# Reading a minibinder's interface with a PRC-barrel protein

An arginine on a target helix stood out at this site, because the starting minibinder met it with an aromatic ring, an amide, an acid and even another arginine. The target was a PRC-barrel domain-containing protein from Streptomyces. All structures and binding effects described here were computed by a prediction model, not measured in a laboratory.

Target sequence: MSDGQSPWVGDLVHDEDTRRRGIVTDVRGGAVWVLRPEWGQGQWASRRPDRLTLIMLREDLRDQV

Starting binder: MSEEERLVLELLEESKRNVEKFLKSFGGKYGFFQVNYVISKDKKLLERVAKEFERELKRYVKSKYKITADIIATVHKRKGGYELNPLVWLYKNN

The predicted pose of the binder on its target:
């Protein structure tokens, strides 16, 4: 997978700005990525998709189950 | 059965398998899973499917296993239509 694509809902990413892993739960207006941890509570947002490093595509996450 | 009912059942059956897998694999908490996403040009259909799926899955896991599901089942616009990709977090009740 190319690192040049922005993450989409369901993808697991590492947010380089907060040093946290998150699942993308929403992409608002092409400008804000909403993230939640794989487990636990909380959410945060990123306006810098170039700082969201893809860990695993949603298709690959689904296949691990 | 209607298309709505079929889609809800498919999402529920996949989710139930995921719930069973997580229950076998950990001793203290659950993680995240997602089910196959659904694409349609009919946004209202997907919104109805999302609502019913969320209601039924929450009821199922609460009644059968006394666990809570936190579900994000939002319909998003994609090229050529709409997409529903349910995201499920499972938690044990305190």
């Amino acid at each position: 997978m190319s690192d040049g694509q922005s993450p989409w809902v369901g993808d697991l990413v590492h947010d380089e700005d907060t040093r946290r892993r998150g699942i993308v739960t929403d992409v608002r207006g092409g400008a804000v990525w909403v993230l939640r941890p794989e487990w636990g509570q909380g959410q945060w947002a990123s306006r810098r998709p170039d700082r969201l490093t893809l860990i695993m595509l949603r298709e690959d996450l689904r296949d691990q189950v | 059965m209607s298309e709505e009912e079929r889609l809800v059942l498919e999402l529920l059956e996949e989710s139930k398998r995921n719930v069973e897998k997580f229950l076998k694999s950990f001793g203290g908490k659950y993680g995240f899973f997602q089910v196959n996403y659904v694409i349609s040009k009919d946004k209202k259909l997907l919104e109805r499917v999302a609502k019913e799926f969320e209601r039924e899955l929450k009821r199922y896991v609460k009644s059968k296993y006394k666990i809570t599901a936190d579900i994000i089942a939002t319909v998003h616009k994609r090229k050529g239509g709409y997409e529903l990709n349910p995201l499920v977090w499972l938690y044990k009740n305190n």

That arginine, target Arg58, formed a salt bridge with binder Glu83, while binder Glu14 and Asp70 paired with target Arg62 and Arg36, respectively. Binder Phe32, Ile72, Leu87 and Trp89 covered a target strand bearing Ile23 and Thr25. Each new design was made from, and compared with, the best design so far.

## 1. K21M/L87H/W89K

With K21M/L87H/W89K, the design ranked far below the start. Binder Lys21, in the first helix, had rested on target Val65, while Leu87 and Trp89, in the sixth strand, had covered target Thr25. The new binder could not be placed reliably. Polar side chains may have suited that strand poorly, though no swap was isolated.

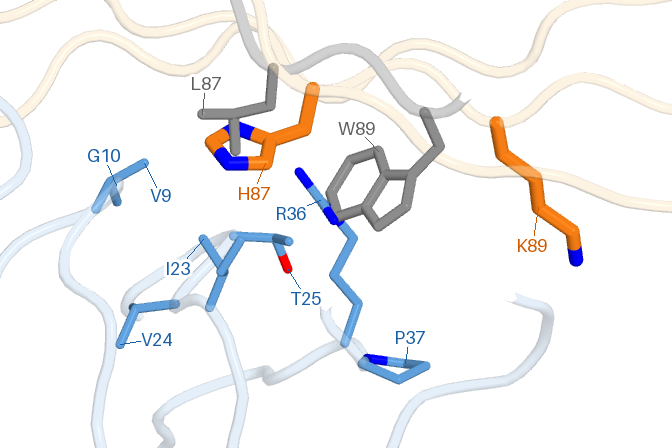
L87H and W89K near target Ile23, Thr25 and Arg36, with old side chains gray, new ones orange and target residues blue. Each close-up shows one of several predicted models, with close polar atoms joined by dashes; the discussion ignores those that don't recur across predictions.

## 2. Y30L/F32V/L87F

Y30L/F32V/L87F underperformed badly in silico. Binder loop position 30 still grazed target Trp39, Val32 in the first strand added target Glu38, and Phe87 spread onto target Val9, Gly10 and Ile23. However, binder Gln34 and Asn85 lost their hydrogen bonds to the target backbone at Gly10 and Val9, perhaps displaced by the new ring.

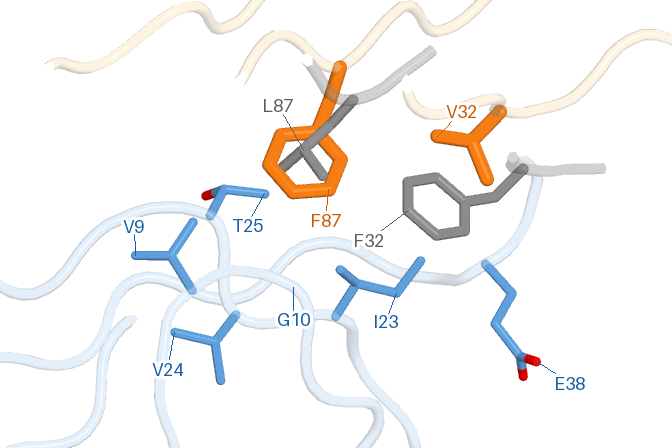
L87F and F32V beside target Val9, Gly10, Ile23, Thr25 and Glu38.

## 3. N36Q

N36Q was predicted to bind better and was carried forward. This binder loop residue had leaned on target Arg62, which the longer glutamine only brushed, while binder Phe33 gained contact with target Val65. The benefit may therefore have come indirectly, through a small adjustment nearby.

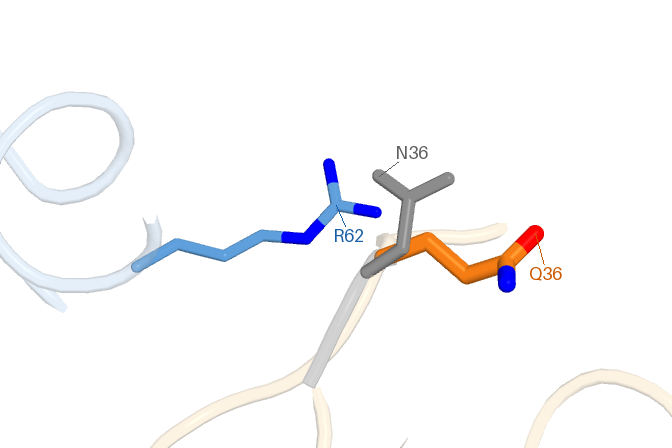
N36Q beside target Arg62.

## 4. K77E

K77E left the ranking essentially unchanged and was not kept. Lysine and glutamate alike, in the binder's fourth strand, only skimmed target Trp8. Even a charge reversal can matter little at the margin of an interface.

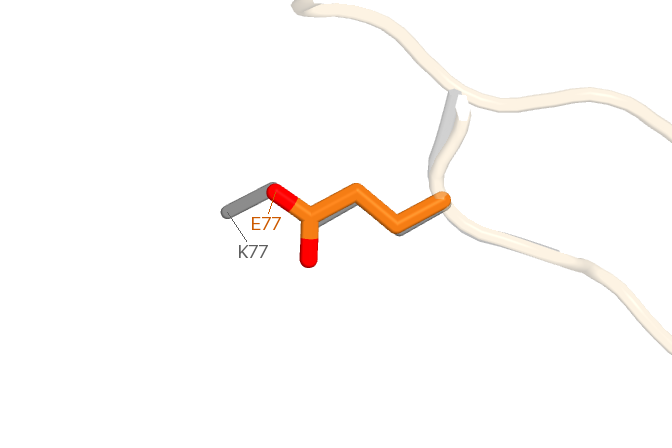
K77E, with no target residue near enough to draw.

## 5. E83W/L87Y/W89D

E83W/L87Y/W89D was computed to be highly unfavorable, and no dependable complex emerged. Binder Glu83, in the fifth strand, had bonded to target Trp8 and Arg58, and tryptophan could not supply its charge. Tyr87 added bulk where leucine had met target Thr25, while Asp89 lacked the ring that had covered target Ile23 and Arg36. Any of these could have contributed.

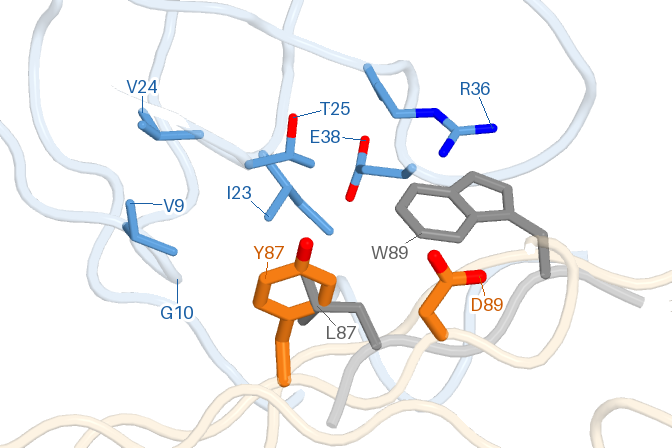
L87Y and W89D near target Ile23, Thr25, Arg36 and Glu38.

## 6. R78Y/W89Q/Y91Q

The modelled interface deteriorated sharply with R78Y/W89Q/Y91Q. Binder Tyr78, in the fourth strand, stayed against target Trp8 and removed a positive charge near target Arg58. Binder Gln89 bonded to the backbone of target Gly40 but gave up tryptophan's packing, and Gln91 lost tyrosine's hydrogen bond to target Arg36. These losses probably outweighed any relief of repulsion.

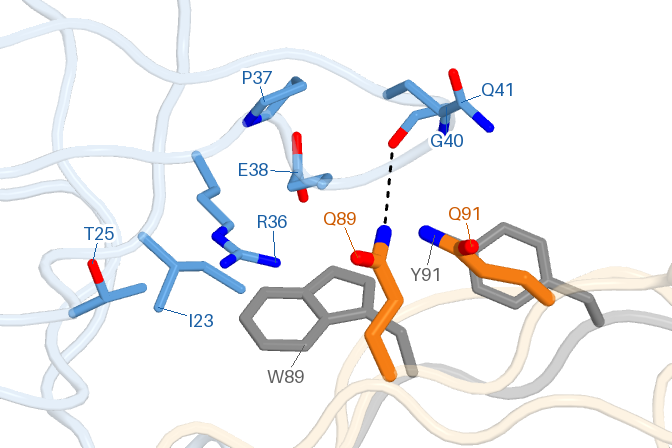
W89Q and Y91Q near target Ile23, Arg36, Gly40 and Gln41.

## 7. E14D/R78D/N85Y

E14D/R78D/N85Y was predicted to bind much worse. In the binder's first helix, Asp14 preserved the salt bridge to target Arg62. Binder Asp78 left target Trp8 without pairing with target Arg58. In the fifth strand, Tyr85 traded a hydrogen bond to the backbone of target Val9 for packing against target Gly10 and Arg58, possibly a poor exchange.

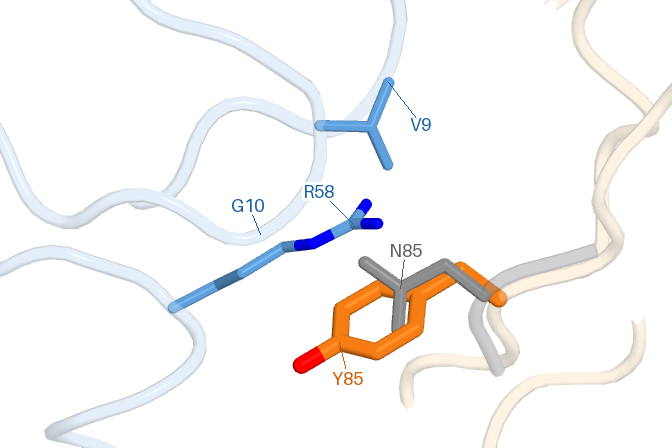
N85Y among target Val9, Gly10 and Arg58.

## 8. F32R/K77E/W89F

The design carrying F32R/K77E/W89F ranked lower. Binder Arg32 kept target Ile23, reached Trp39 and formed a salt bridge with Glu38, while binder Glu77 made no lasting contact. Binder Phe89 lay against target Thr25 and Arg36 but lost Ile23 and the backbone hydrogen bonds to Pro37 and Glu38. Phenylalanine lacks tryptophan's ring NH, which may have mattered.

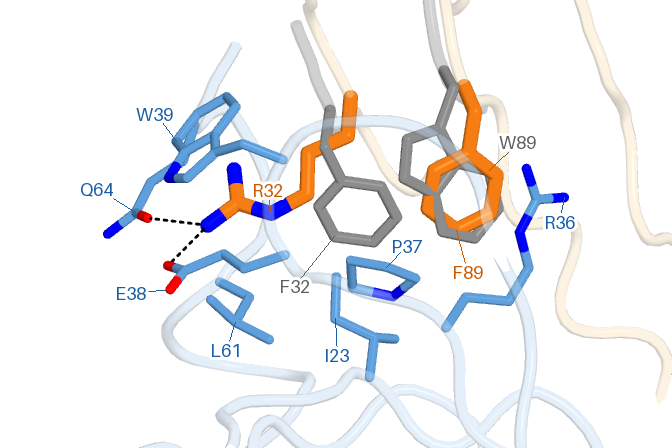
W89F and F32R near target Ile23, Arg36, Glu38 and Trp39.

## 9. E10K/Y30V/Q34V

E10K/Y30V/Q34V outperformed the best design so far in silico, and all three swaps stayed. Binder Val34, in the first strand, exchanged glutamine's contacts with target Gly10 and Arg58 for packing against Leu61. That nonpolar match was a plausible cause, though not an isolated one. Binder Val30 kept target Trp39 but left Gly40, and helix position 10 remained without a steady partner. Binder Asn85 now packed against target Val9 and moved its hydrogen bond to target Arg58.

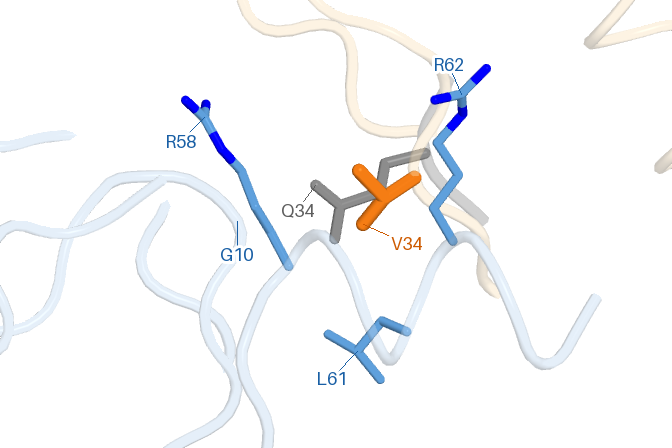
Q34V among target Gly10, Arg58, Leu61 and Arg62.

## 10. E14K/F32L/D70K

E14K/F32L/D70K ranked far lower and gave no trustworthy binding arrangement. Binder Glu14 and third-strand Asp70 had paired with target Arg62 and Arg36, so lysines likely turned attraction into repulsion. Binder Leu32 also removed the ring that had sat on target Ile23.

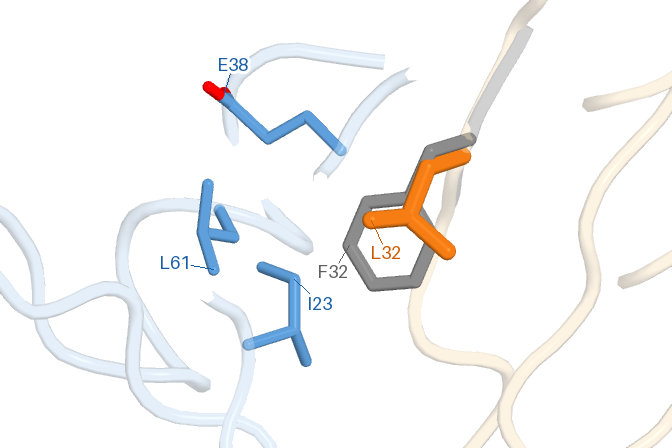
F32L, laid onto the earlier design's pose, near target Ile23, Glu38 and Leu61.

## 11. E14D/N85M/W89Y

After E14D/N85M/W89Y, the modelled interface deteriorated greatly. Binder Asp14 again held target Arg62, while Met85 touched target Val9 and Arg58 without asparagine's hydrogen bond. Binder Tyr89 retained target Arg36 and the backbone bond to Pro37, but lost Ile23 and the bond to Glu38. Even an aromatic hydrogen-bond donor reproduced only part of tryptophan's role.

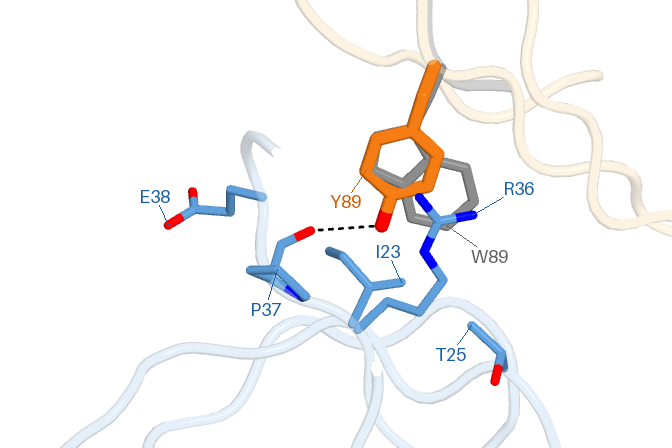
W89Y near target Ile23, Arg36, Pro37 and Glu38.

## 12. K77E

Tried on the updated binder, K77E was computed to be roughly neutral and was set aside. Lysine had lacked a steady partner, and glutamate merely grazed target Trp8, consistent with a peripheral position.

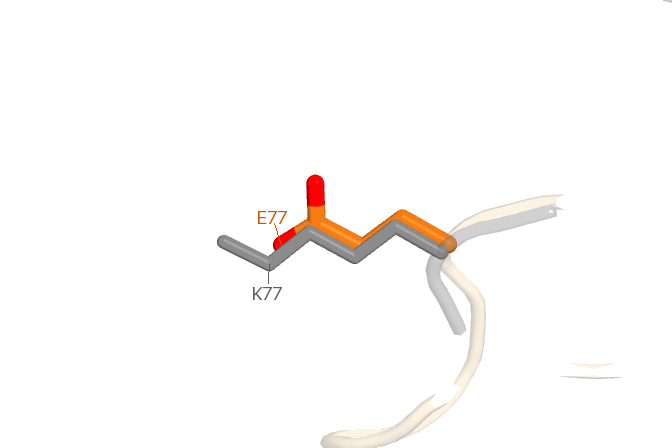
K77E, with no target residue within drawing range.

## 13. K21N/V30K/Y37F

K21N/V30K/Y37F underperformed in silico. The shorter binder Asn21 lost lysine's packing and backbone hydrogen bond at target Val65, and Lys30 only brushed target Trp39 and Gly40. Binder loop residue Phe37 lay against target Arg58 as tyrosine had, but Asn85 lost its hold on target Val9 and Arg58. Several small losses may have added up.

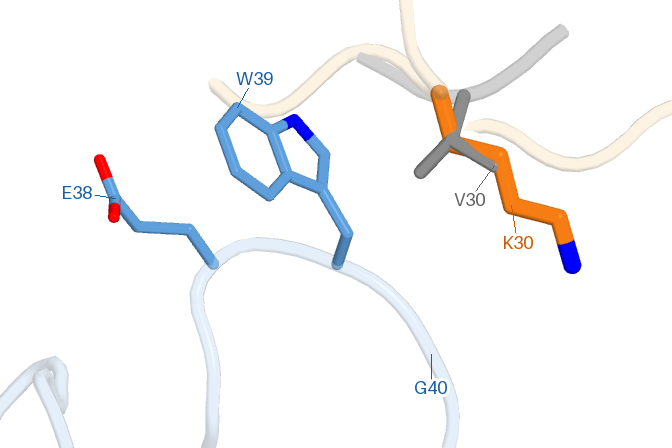
V30K beside target Glu38, Trp39 and Gly40.

## 14. Y37W/E83D/W89E

Much worse binding was predicted for Y37W/E83D/W89E, and the binder's placement was uncertain. The first two swaps enlarged a ring and shortened an acid that had both engaged target Arg58. The third put a negative charge where tryptophan had met target Ile23 and the Pro37–Glu38 backbone, a likely mismatch.

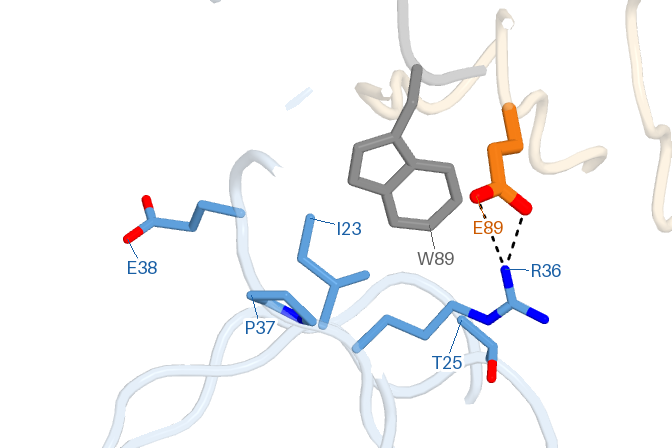
W89E near target Ile23, Arg36, Pro37 and Glu38.

## 15. Y65K

Y65K was computed to be unfavorable. Neither residue at this position in the binder's second helix held a steady target contact, although binder Lys21 lost its hydrogen bond to the backbone of target Val65. Direct contacts did not explain the result; the tyrosine may have supported the binder's own fold.

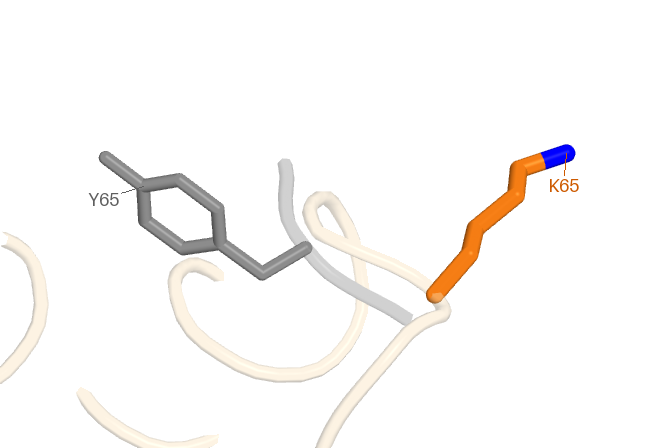
Y65K, with the old binder laid onto the new pose and no target residue close enough to draw.

## 16. F22M/A50G/K77E

The modelled interface improved with F22M/A50G/K77E, and the set was carried forward. Binder Met22, in the first helix, newly grazed target Val65, Gly50 in the second helix had no steady partner, and Glu77 skimmed target Trp8. Binder Trp89 gained target Thr25, while Val30 lost target Trp39. Since K77E alone had been neutral, the helix swaps or the combination probably helped, but the contacts gave no clear reason.

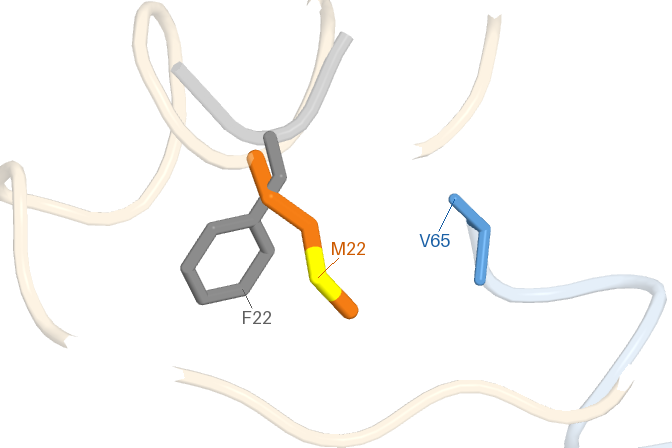
F22M beside target Val65.

## 17. F32Y/H76W/N85Y

F32Y/H76W/N85Y ranked far lower. Binder Tyr32 added target Leu61, and Tyr85 added packing and a backbone hydrogen bond at target Arg58. In the fourth strand, Trp76 covered target Trp8, Val9 and Asp26 but lost histidine's hydrogen bond to Asp26. Binder Glu83 also lost its bond to target Trp8. Larger rings may have disturbed a precise polar fit.

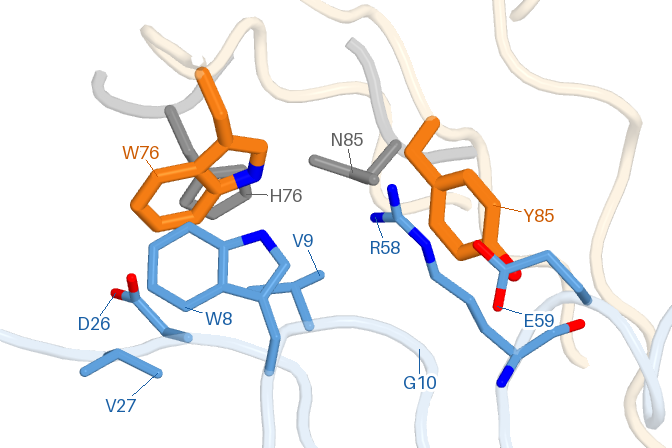
H76W and N85Y near target Trp8, Val9, Asp26 and Arg58.

## The resulting binder and the target's preferences

Design 16 was the overall best. It carried E10K/F22M/Y30V/Q34V/N36Q/A50G/K77E, ranked far above the start and had a confidently predicted interface.

Final binder: MSEEERLVLKLLEESKRNVEKMLKSFGGKVGFFVVQYVISKDKKLLERVGKEFERELKRYVKSKYKITADIIATVHERKGGYELNPLVWLYKNN

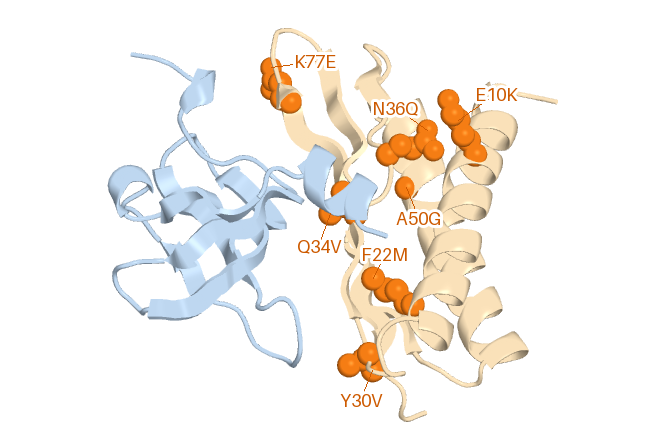
The whole final complex, with the target pale blue, the binder pale orange and side chains that differ from the start as orange spheres.

The predictions favored a tryptophan at binder position 89, covering target Ile23, Thr25 and Arg36 while bonding to the backbone of Pro37. Every design replacing it ranked lower, although each carried other swaps too. Around it, they favored nonpolar binder Phe32, Ile72 and Leu87 on the target strand, with Tyr91 bonding to target Arg36, Gly40 and Gln41.

They also favored acids opposite the target's arginines: binder Glu14 at Arg62, Asp70 at Arg36 and Glu83 at Arg58. Near target Trp8 and Val9, the best design kept compact, polar His76 and Asn85 alongside the long Arg78. Toward the target's C-terminus, it placed aromatic Tyr37 on target Arg58, small nonpolar Val34 on target Leu61 and a long hydrogen-bond donor, Lys21, on target Val65.

Judging from combined swaps, the predictions disfavored lysines facing the target's arginines, rings at binder positions 85 and 87, and extra packing gained at the expense of the hydrogen bonds to target Trp8 and Asp26.